# Reading an arginine-rich groove: a binder for BetI, one mutation at a time

The target is the HTH-type transcriptional regulator BetI, a bacterial repressor that controls genes for making the protective solute glycine betaine. The sequence used here may be only one domain of it. The binder is a minibinder of 80 residues. Structures and effects alike are worked out by computer from the modelled interface, and nothing here is measured in the lab.

Target sequence: MPKLGMQSIRRRQLIDATLEAINEVGMHDATIAQIARRAGVSTGIISHYFRDKNGLLEATMRDITSQLRDAVLNRLHALPQGSAEQRLQAIVGGNFDETQVSSAAMKAWLAFWASSMHQPMLYRLQQVSSRRLLSNLVSEFRRELPREQAQEAGYGLAALIDGLWLRAALSGKPLDKTRANSLTRHFITQHLPTD

Starting binder: SSIVLSRMSEEDLRQTAKFVLSLNVLPLYPDETKEELIDKIIVQTFDPIVDEVIDFLRNKMPFLTEEELDEIEDDFYNPQ

Folding the sequences together gives this model.
Amino acid sequence: MPKLGMQSIRRRQLIDATLEAINEVGMHDATIAQIARRAGVSTGIISHYFRDKNGLLEATMRDITSQLRDAVLNRLHALPQGSAEQRLQAIVGGNFDETQVSSAAMKAWLAFWASSMHQPMLYRLQQVSSRRLLSNLVSEFRRELPREQAQEAGYGLAALIDGLWLRAALSGKPLDKTRANSLTRHFITQHLPTD
Amino acid sequence: SSIVLSRMSEEDLRQTAKFVLSLNVLPLYPDETKEELIDKIIVQTFDPIVDEVIDFLRNKMPFLTEEELDEIEDDFYNPQ
């Protein structure tokens, strides 16, 4: 279980403050004191429940990945009878949801990816998030493709999603959702059987 | 932990994966290996549905002790 005893409102305030700090000054220059001040909590509360900035980053990324899951799930729930193509596009759409492509979210993901290479708990969270995306895509490709082909298509689509997202994040411009959806739809149709 | 899941039978893992995937509106296939089933259970149970999956295990897998359920729950929150 995550640590108990903190009110959900204060946890939300801390997550929002962490996102704001990363967005404004980056992970390296954000301090516990700045985050505590933005959230209206003491630095002692942060030390007790989260230990350090990496603990706050972990809590923040658990929240962002939960929002990612919700975005994907809400879209799939709208398509219980959808084709593999439609449901694959729904999974793609969740990954480009507004919760994932805001400036703050993109900077948080980049800080998280970089920190995860040196922090075991962040690494485990990053690996599970990556494996969940692949699991979602492969599960839908398996409706039309044998296992090995579905695994390859899923891997390719996951890489395309991440690449489009990363290029947008590094560009300083909002993600072009029309182009992203067009490129991913083209990839999907090339990997699904035709009559 | 993933140790407790790895000691479960493939049949019980398949029932568990089927439940977890139904909550995520995703299909399960008959040729999934035991390792694949465990992976899907872990990566698809992450955070939002932990309580529902633990309740499923408690009700459908009565051979699991409360200590074993606590270990599995910890794996869902802190996966390997």

The site is built from target helices and is crowded with arginines: Arg62, Arg69, Arg87, Arg124, Arg131, Arg132, Arg142, Arg143 and Arg147. Between them lie greasy patches, with Leu73 and Leu76 in one place and Met121, Leu125 and Val128 in another. Ser135, Asn136 and Ser139 add a polar strip.

The starting binder meets this surface with several segments. The end of its helix 2 and the loop after it (residues 24 to 31) run from the target's Arg69 and Leu73 to Arg147. Its helix 3 faces Arg131, Arg132 and Ser135. The loop after helix 3, around Phe46, reaches Leu125 and Val128, and the C-terminal tail touches Met121, Val128 and Arg131. This design is the first template. Each variant below is compared with the template of the moment, and replaces it only if it is predicted to bind better.

## The loop around Tyr29

Q: What happens to binding in the variant with tyrosine 29 to phenylalanine and asparagine 78 to lysine?

A: It likely goes down, and by a wide margin, so the template stays. In the template, the side chain of the binder's Tyr29 hydrogen-bonds to the backbone of the target's Ser139 and Arg143 and rests against Ser139 and Arg142. Asn78, in the tail, touches Met121. With both mutations, the model can't settle on how the binder sits, so there are no new contacts to read. Phenylalanine has no hydroxyl and can't make tyrosine's hydrogen bonds, which may be part of the trouble, but this pair alone can't divide the blame.

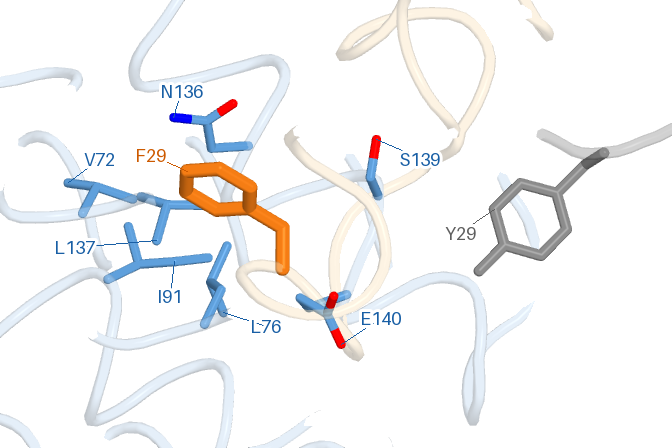
Close-up of tyrosine 29 to phenylalanine, laid onto the earlier design's pose, with the old side chain in gray, the new one in orange and target residues including Leu76, Asn136 and Ser139 in blue. Each close-up shows one of several predicted models, with close polar atoms joined by dashes; a bond that most other predictions lack is treated as absent in the text.

Q: Is the combination of tyrosine 29 to histidine, glutamine 44 to leucine and glutamine 80 to aspartate harmful or helpful?

A: Harmful, apparently, and strongly so; the template is kept. Gln44, on helix 3, hydrogen-bonds to the target's Ser135 and Asn136 in the template, and the backbone of Gln80, in the tail, hydrogen-bonds to Arg131. Once more the binder's placement is too uncertain to read. Histidine also lacks tyrosine's hydroxyl, and leucine can't hydrogen-bond through its side chain, so either could plausibly hurt. The three mutations come together, and none can be singled out.

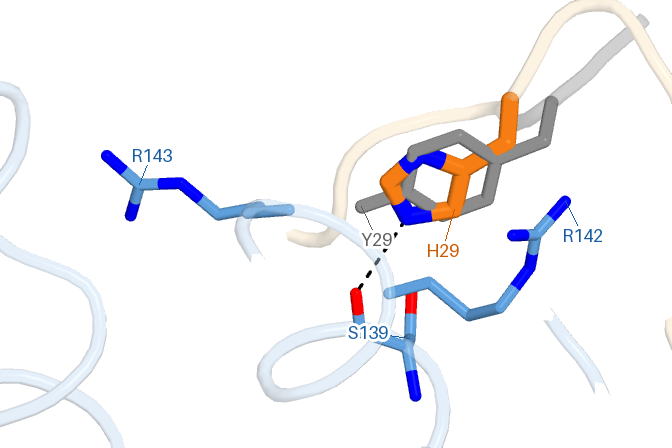
Close-up of tyrosine 29 to histidine, with the target's Ser139, Arg142 and Arg143.

Q: True or false: tyrosine 29 to phenylalanine, on its own, strengthens binding to the target.

A: False; predicted binding gets much weaker, and the template stands. This variant isolates the mutation. The ring is still there and only the hydroxyl is gone, yet the model again finds no dependable placement for the binder. The likely reason is the loss of the hydrogen bonds to the backbone of Ser139 and Arg143.

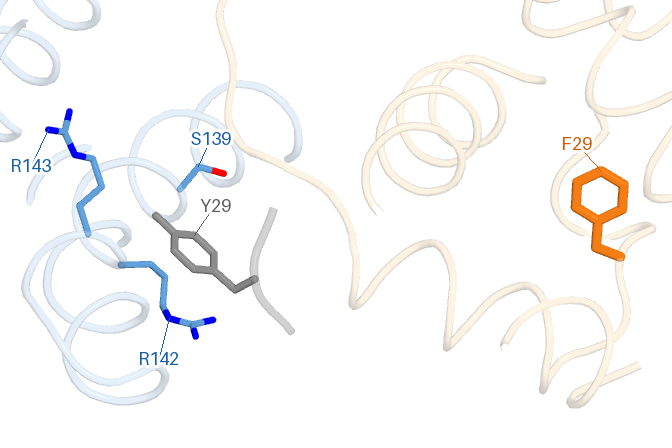
Close-up of tyrosine 29 to phenylalanine alone, laid onto the earlier design's pose, with the target's Ser139, Arg142 and Arg143.

## Helix 3 and the acid at position 31

Q: What happens to binding in the lysine 40 to glutamate variant?

A: It likely goes down, so the template is unchanged. Lys40 sits on helix 3, with only slight contact to the target's Ser135 and Ser139. Glutamate gains a hydrogen bond to Ser135, but Pro27 no longer touches Ser139 and the backbone of Gln80 loses its hydrogen bond to Arg131. Those losses may outweigh the gain. The contacts don't show why a change at position 40 would cause them.

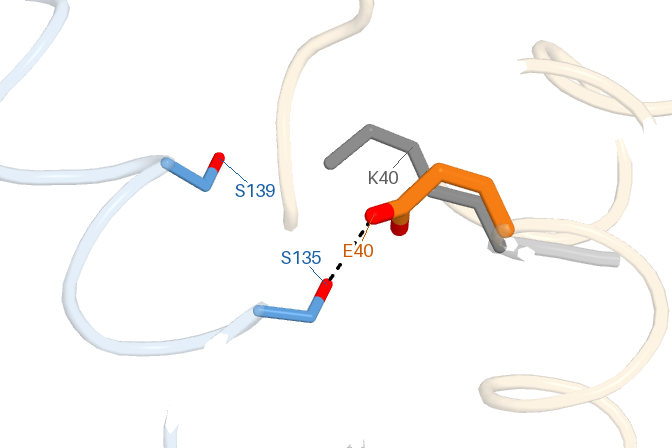
Close-up of lysine 40 to glutamate, with the target's Ser135 and Ser139.

Q: Is aspartate 31 to threonine harmful or helpful?

A: Harmful, apparently, and by a large margin; the template remains. Asp31 lies in the loop before helix 3, where its negative side chain forms salt bridges with the target's Arg142 and Arg147. Threonine keeps a hydrogen bond to Arg142, and the backbone hydrogen bond to Arg147 survives too. What disappears is the negative charge facing two positive arginines, and that is the probable cause.

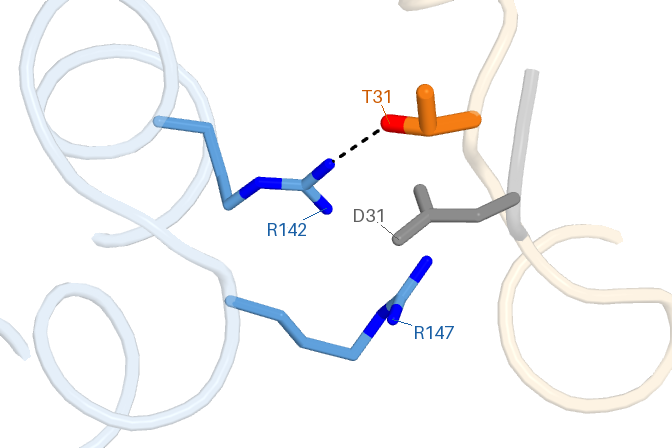
Close-up of aspartate 31 to threonine, with the target's Arg142 and Arg147.

Q: True or false: aspartate 31 to tyrosine, glutamine 44 to tryptophan and proline 79 to glutamine together strengthen binding to the target.

A: False; predicted binding gets weaker, and the template holds. Tyr31 lies against Arg142 but has no charge to offer it. Trp44 spreads over the target's Arg69, Leu73, Arg132 and Asn136 and keeps the hydrogen bond to Ser135, but not the one to Asn136. Gln79, in the tail, loses proline's contact with Val128. The whole binder shifts. Leu26 now reaches Leu73, Tyr29 reaches Arg143 and Lys40 hydrogen-bonds to Ser135, while Asn24 loses its hydrogen bond to Arg69, and Val25 loses both Leu73 and its backbone hydrogen bond to Arg87. The missing charge at position 31 may contribute, but the mutations aren't separated.

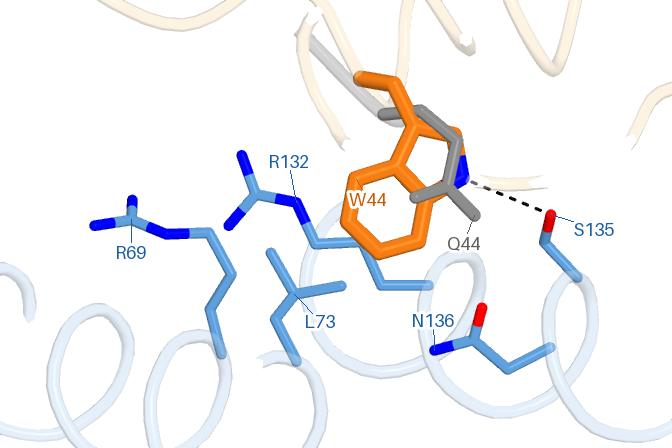
Close-up of glutamine 44 to tryptophan, with the target's Arg69, Leu73, Arg132, Ser135 and Asn136.

## The turn after helix 2

Q: What happens to binding in the variant with leucine 26 to glutamine, aspartate 39 to asparagine and tyrosine 77 to aspartate?

A: It likely goes down sharply, and the template is retained. In the template, Leu26 sits against the target's Asn136 from the loop after helix 2. Asp39, on helix 3, forms a salt bridge with Arg131. Tyr77, on helix 5, touches Met1, and its backbone hydrogen-bonds to Arg62. The variant has no reliable pose, so its contacts can't be compared. Asparagine is neutral and can't keep the salt bridge to Arg131, which is one plausible cause among three mutations.

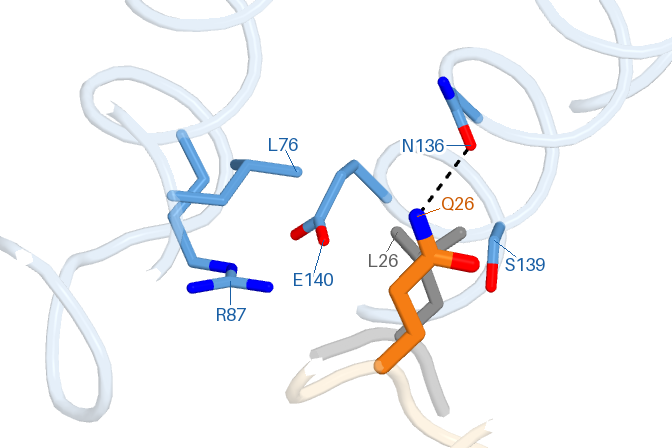
Close-up of leucine 26 to glutamine, with target residues including Leu76, Asn136, Ser139 and Glu140.

Q: Is valine 25 to glycine harmful or helpful?

A: Harmful, apparently, so the template carries on. Val25 sits in the same loop, its side chain against the target's Leu73, Leu76 and His77. Glycine has no side chain to put there, and the loss of that greasy contact probably explains the result. The backbone hydrogen bond to Arg87 remains. Tyr29 gains contact with Arg143 and the backbone of Val43 a hydrogen bond to Arg132, while Pro27 leaves Ser139.

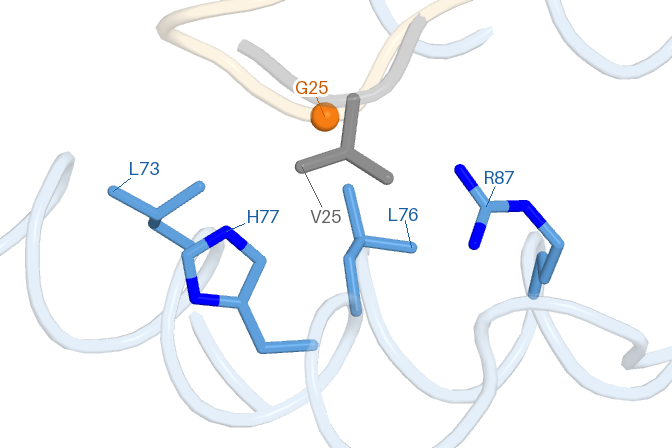
Close-up of valine 25 to glycine, with the target's Leu73, Leu76, His77 and Arg87.

## The C-terminal tail

Q: True or false: asparagine 78 to tyrosine strengthens binding to the target.

A: True, predicted binding improves, and this variant becomes the new template. Residue 78 touches the target's Met121 both before and after. Tyrosine is larger and aromatic, so it can probably cover that greasy methionine better than asparagine does. Nearby, the backbone of Phe46 gains a hydrogen bond to Arg132, and Asp47 lies closer against Arg62.

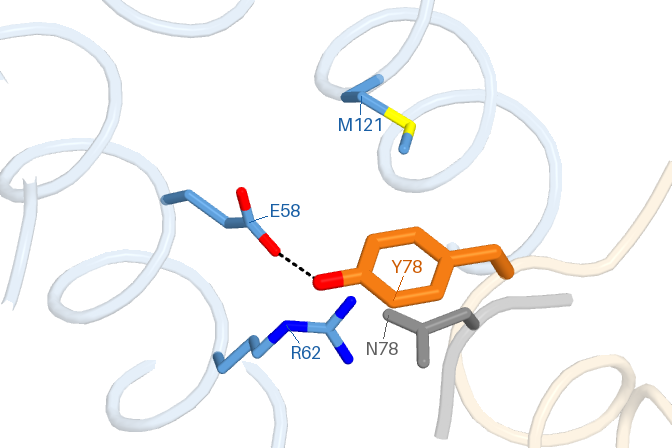
Close-up of asparagine 78 to tyrosine, with the target's Glu58, Arg62 and Met121.

## Loop and helix 3 together

Q: What happens to binding when leucine 26 to glutamine, aspartate 39 to glutamate and lysine 40 to leucine are added to the template?

A: It likely goes up, and all three mutations are carried forward. Gln26 hydrogen-bonds to the target's Asn136, which leucine could only touch. Glu39 keeps the salt bridge to Arg131. Leu40 gives up lysine's hydrogen bond to Ser139 and has only marginal contact with Ser135. Glu32, in the loop, now forms salt bridges with Arg142 and Arg147, though Val25 loses Leu76 and Pro27 loses Ser139. The added charge pairing is a likely benefit, but no single mutation can claim it.

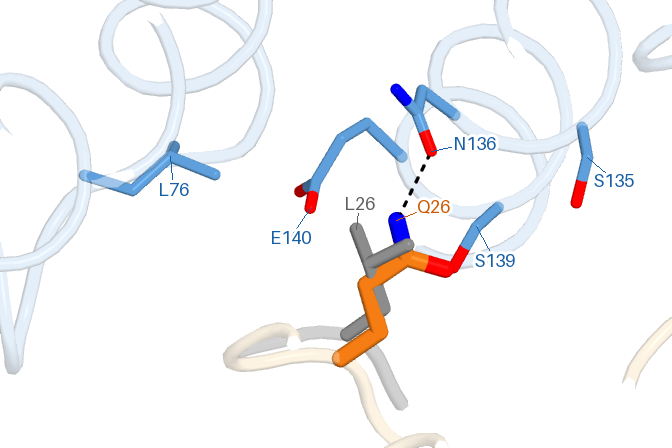
Close-up of leucine 26 to glutamine, with target residues including Ser135, Asn136, Ser139 and Glu140.

## From the end of helix 2 to Phe46

Q: Is asparagine 24 to proline harmful or helpful?

A: Harmful, apparently, and the template stays put. Asn24, at the end of helix 2, hydrogen-bonds to the target's Arg69 through its side chain. Proline can't do that; it rests on Leu73, and its backbone hydrogen-bonds to Arg87. Around it, the backbone of Leu23 trades Arg69 for His77, Val25 touches the target's Pro80, and Gln26 touches Ser139. Glu32 loses its salt bridge to Arg147, and Val43 its contact with Val128. Weaker pairing with the arginines may be the reason.

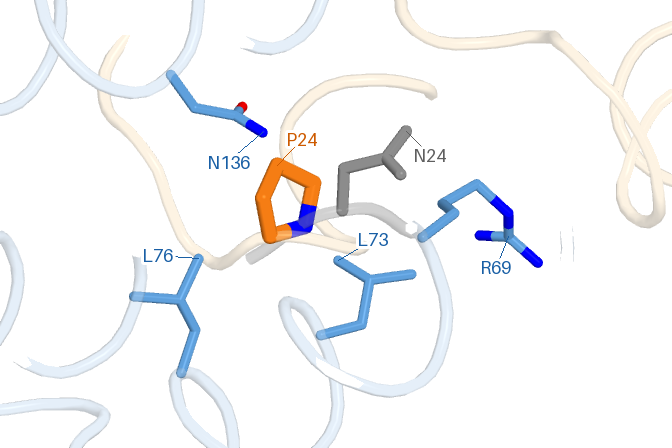
Close-up of asparagine 24 to proline, with the target's Arg69, Leu73, Leu76 and Asn136.

Q: True or false: leucine 23 to alanine, asparagine 24 to lysine and phenylalanine 46 to serine together strengthen binding to the target.

A: False; predicted binding gets far weaker, and the template is kept. Phe46, in the loop after helix 3, covers the target's Leu125, Val128 and Arg132, with a backbone hydrogen bond to Arg132. Serine has only a hydrogen bond to Arg69 in exchange. Lys24 swaps the hydrogen bond to Arg69 for contact with Leu73, and the backbone of Ala23 moves from Arg69 to His77. Gln26 gains Ser139, but Glu32 loses Arg147 and Asp47 its salt bridge to Arg62. Serine is too small and polar to replace phenylalanine's greasy cover, a likely but unisolated cause.

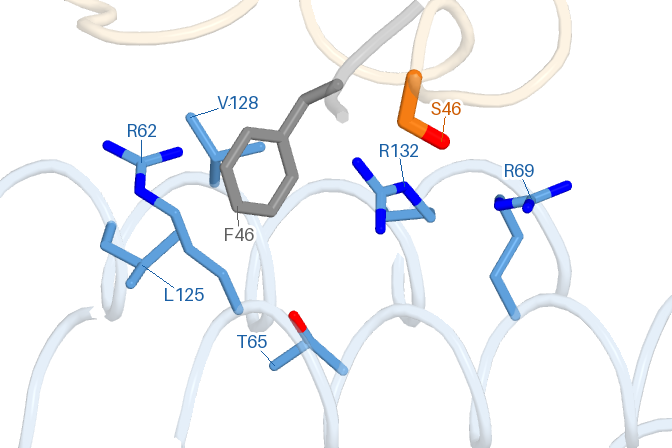
Close-up of phenylalanine 46 to serine, with target residues including Arg69, Leu125, Val128 and Arg132.

Q: What happens to binding in the variant with glutamine 26 to glutamate, glutamate 32 to aspartate and phenylalanine 46 to histidine?

A: It likely goes down a great deal, so the template survives. His46 touches the target's Arg69 and Arg132 and hydrogen-bonds to Arg69, but it leaves Leu125 and Val128 uncovered. Asp32, one carbon shorter than glutamate, keeps Arg142 and loses Arg147. Glu26 still touches Asn136 without the hydrogen bond. Trading a greasy ring for a more polar one probably hurts, though the other two mutations may share the blame.

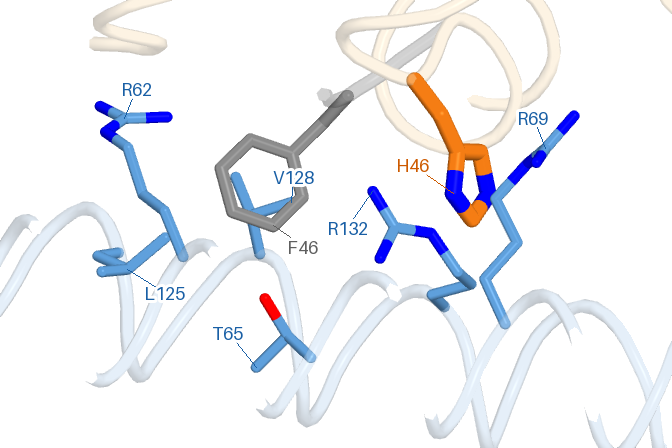
Close-up of phenylalanine 46 to histidine, with target residues including Arg69, Leu125, Val128 and Arg132.

## Helix 2 and helix 3 together

Q: Is the combination of leucine 23 to asparagine, glutamate 39 to alanine and leucine 40 to phenylalanine harmful or helpful?

A: Harmful, apparently, and heavily so; the template is unchanged. Asn23 loses the backbone hydrogen bond to the target's Arg69 and only grazes His77. Ala39 has no lasting contact where glutamate paired with Arg131. Phe40 does no more than leucine did, with marginal contact to Ser135. Asn24 gains Leu73 and Val25 gains Pro80, while Glu32 loses Arg142, and Phe46 loses Val128 and its hydrogen bond to Arg132. The missing charge opposite Arg131 is a reasonable suspect, but the variant doesn't isolate it.

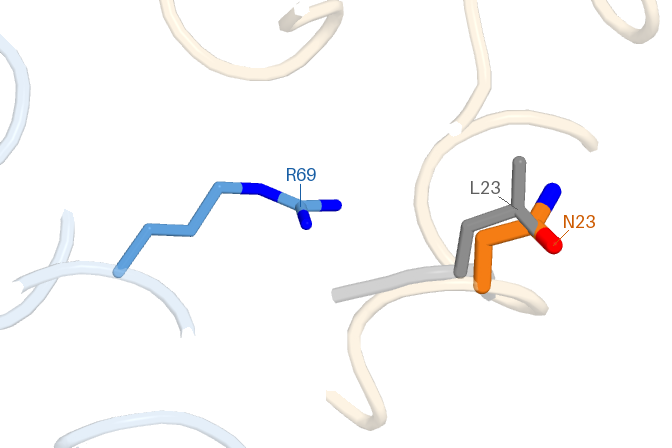
Close-up of leucine 23 to asparagine, with the target's Arg69.

## Two loops, two glycines

Q: True or false: valine 25 to glycine and proline 48 to glycine together strengthen binding to the target.

A: True, predicted binding improves, and both mutations join the template. By now Val25 touches only the target's His77, so glycine has less to lose than it did in the first template. Its backbone hydrogen-bonds to Arg87 and now to Arg143 as well. Pro48, in the loop after Phe46, rests on Arg69, and glycine hardly reaches it. The backbone of Leu23 moves from Arg69 to His77, and Asn24 exchanges its hydrogen bond to Arg69 for contact with Leu73 and a backbone hydrogen bond to Arg87. Glu32 loses Arg142 but holds Arg147. The extra backbone hydrogen bonds may explain the gain, which can't be assigned to either glycine.

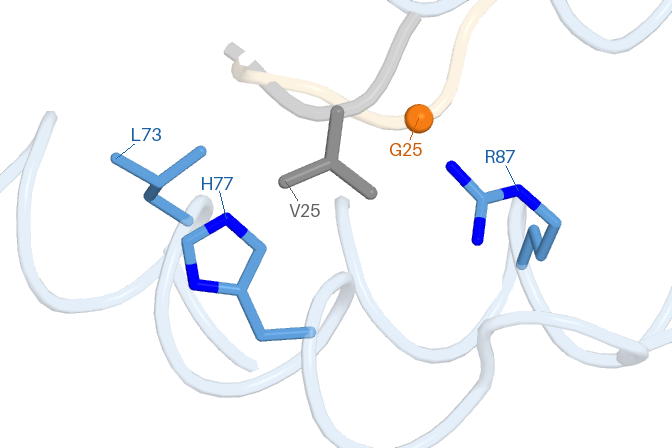
Close-up of valine 25 to glycine, with the target's Leu73, His77 and Arg87.

## The finished interface

This last variant is the overall best, and it is predicted to bind far better than the starting design. It carries six mutations: valine 25 to glycine, leucine 26 to glutamine, aspartate 39 to glutamate, lysine 40 to leucine, proline 48 to glycine and asparagine 78 to tyrosine.

Final binder: SSIVLSRMSEEDLRQTAKFVLSLNGQPLYPDETKEELIELIIVQTFDGIVDEVIDFLRNKMPFLTEEELDEIEDDFYYPQ

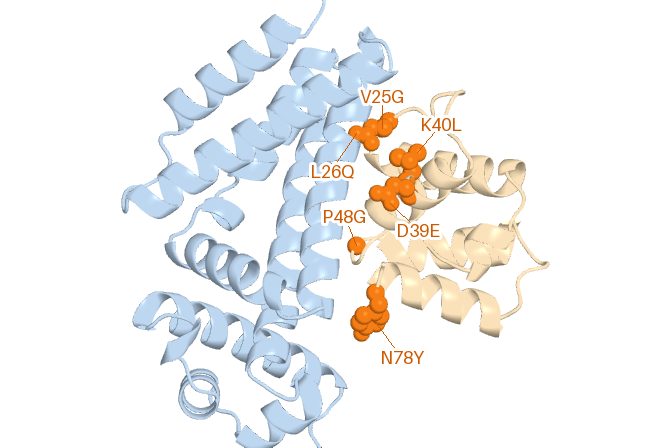
The whole final complex, with the target in pale blue, the binder in pale orange and the side chains that differ from the start as orange spheres.

## What this target wants from a binder

Above all, the predictions favor acids opposite the arginines. Position 31 needs its aspartate, facing Arg142 and Arg147: threonine alone is predicted to cost a lot, and tyrosine appears in a weaker combination. Position 39 favors an acid facing Arg131. Glutamate sits in an improved variant, while asparagine and alanine appear only in much weaker ones, always with other mutations. Glu32 and Glu36 add to the pairing with Arg147.

Position 29 wants tyrosine, whose side chain reaches the backbone of Ser139 and Arg143; removing the hydroxyl alone is predicted to be very damaging. Position 46 seems to want a large, greasy aromatic over Leu125 and Val128, since serine and histidine both appear in much weaker combinations. Position 78 favors tyrosine over asparagine beside Met121, a result from a single mutation. Position 44 seems best left as glutamine, which serves Ser135 and Asn136.

The turn after helix 2 depends more on context. Proline at 24 is predicted to hurt by itself. Glycine at 25 hurts alone in the first template, yet belongs to an improved pair later. Glutamine at 26 appears in both a failing and an improved combination, so its own value stays open. At 40, glutamate alone is unfavorable, and leucine is known only as part of an improved trio.

What to avoid, then, is neutralizing an acid that faces an arginine, trimming Tyr29's hydroxyl, or putting a small or polar side chain where Phe46 covers the greasy patch.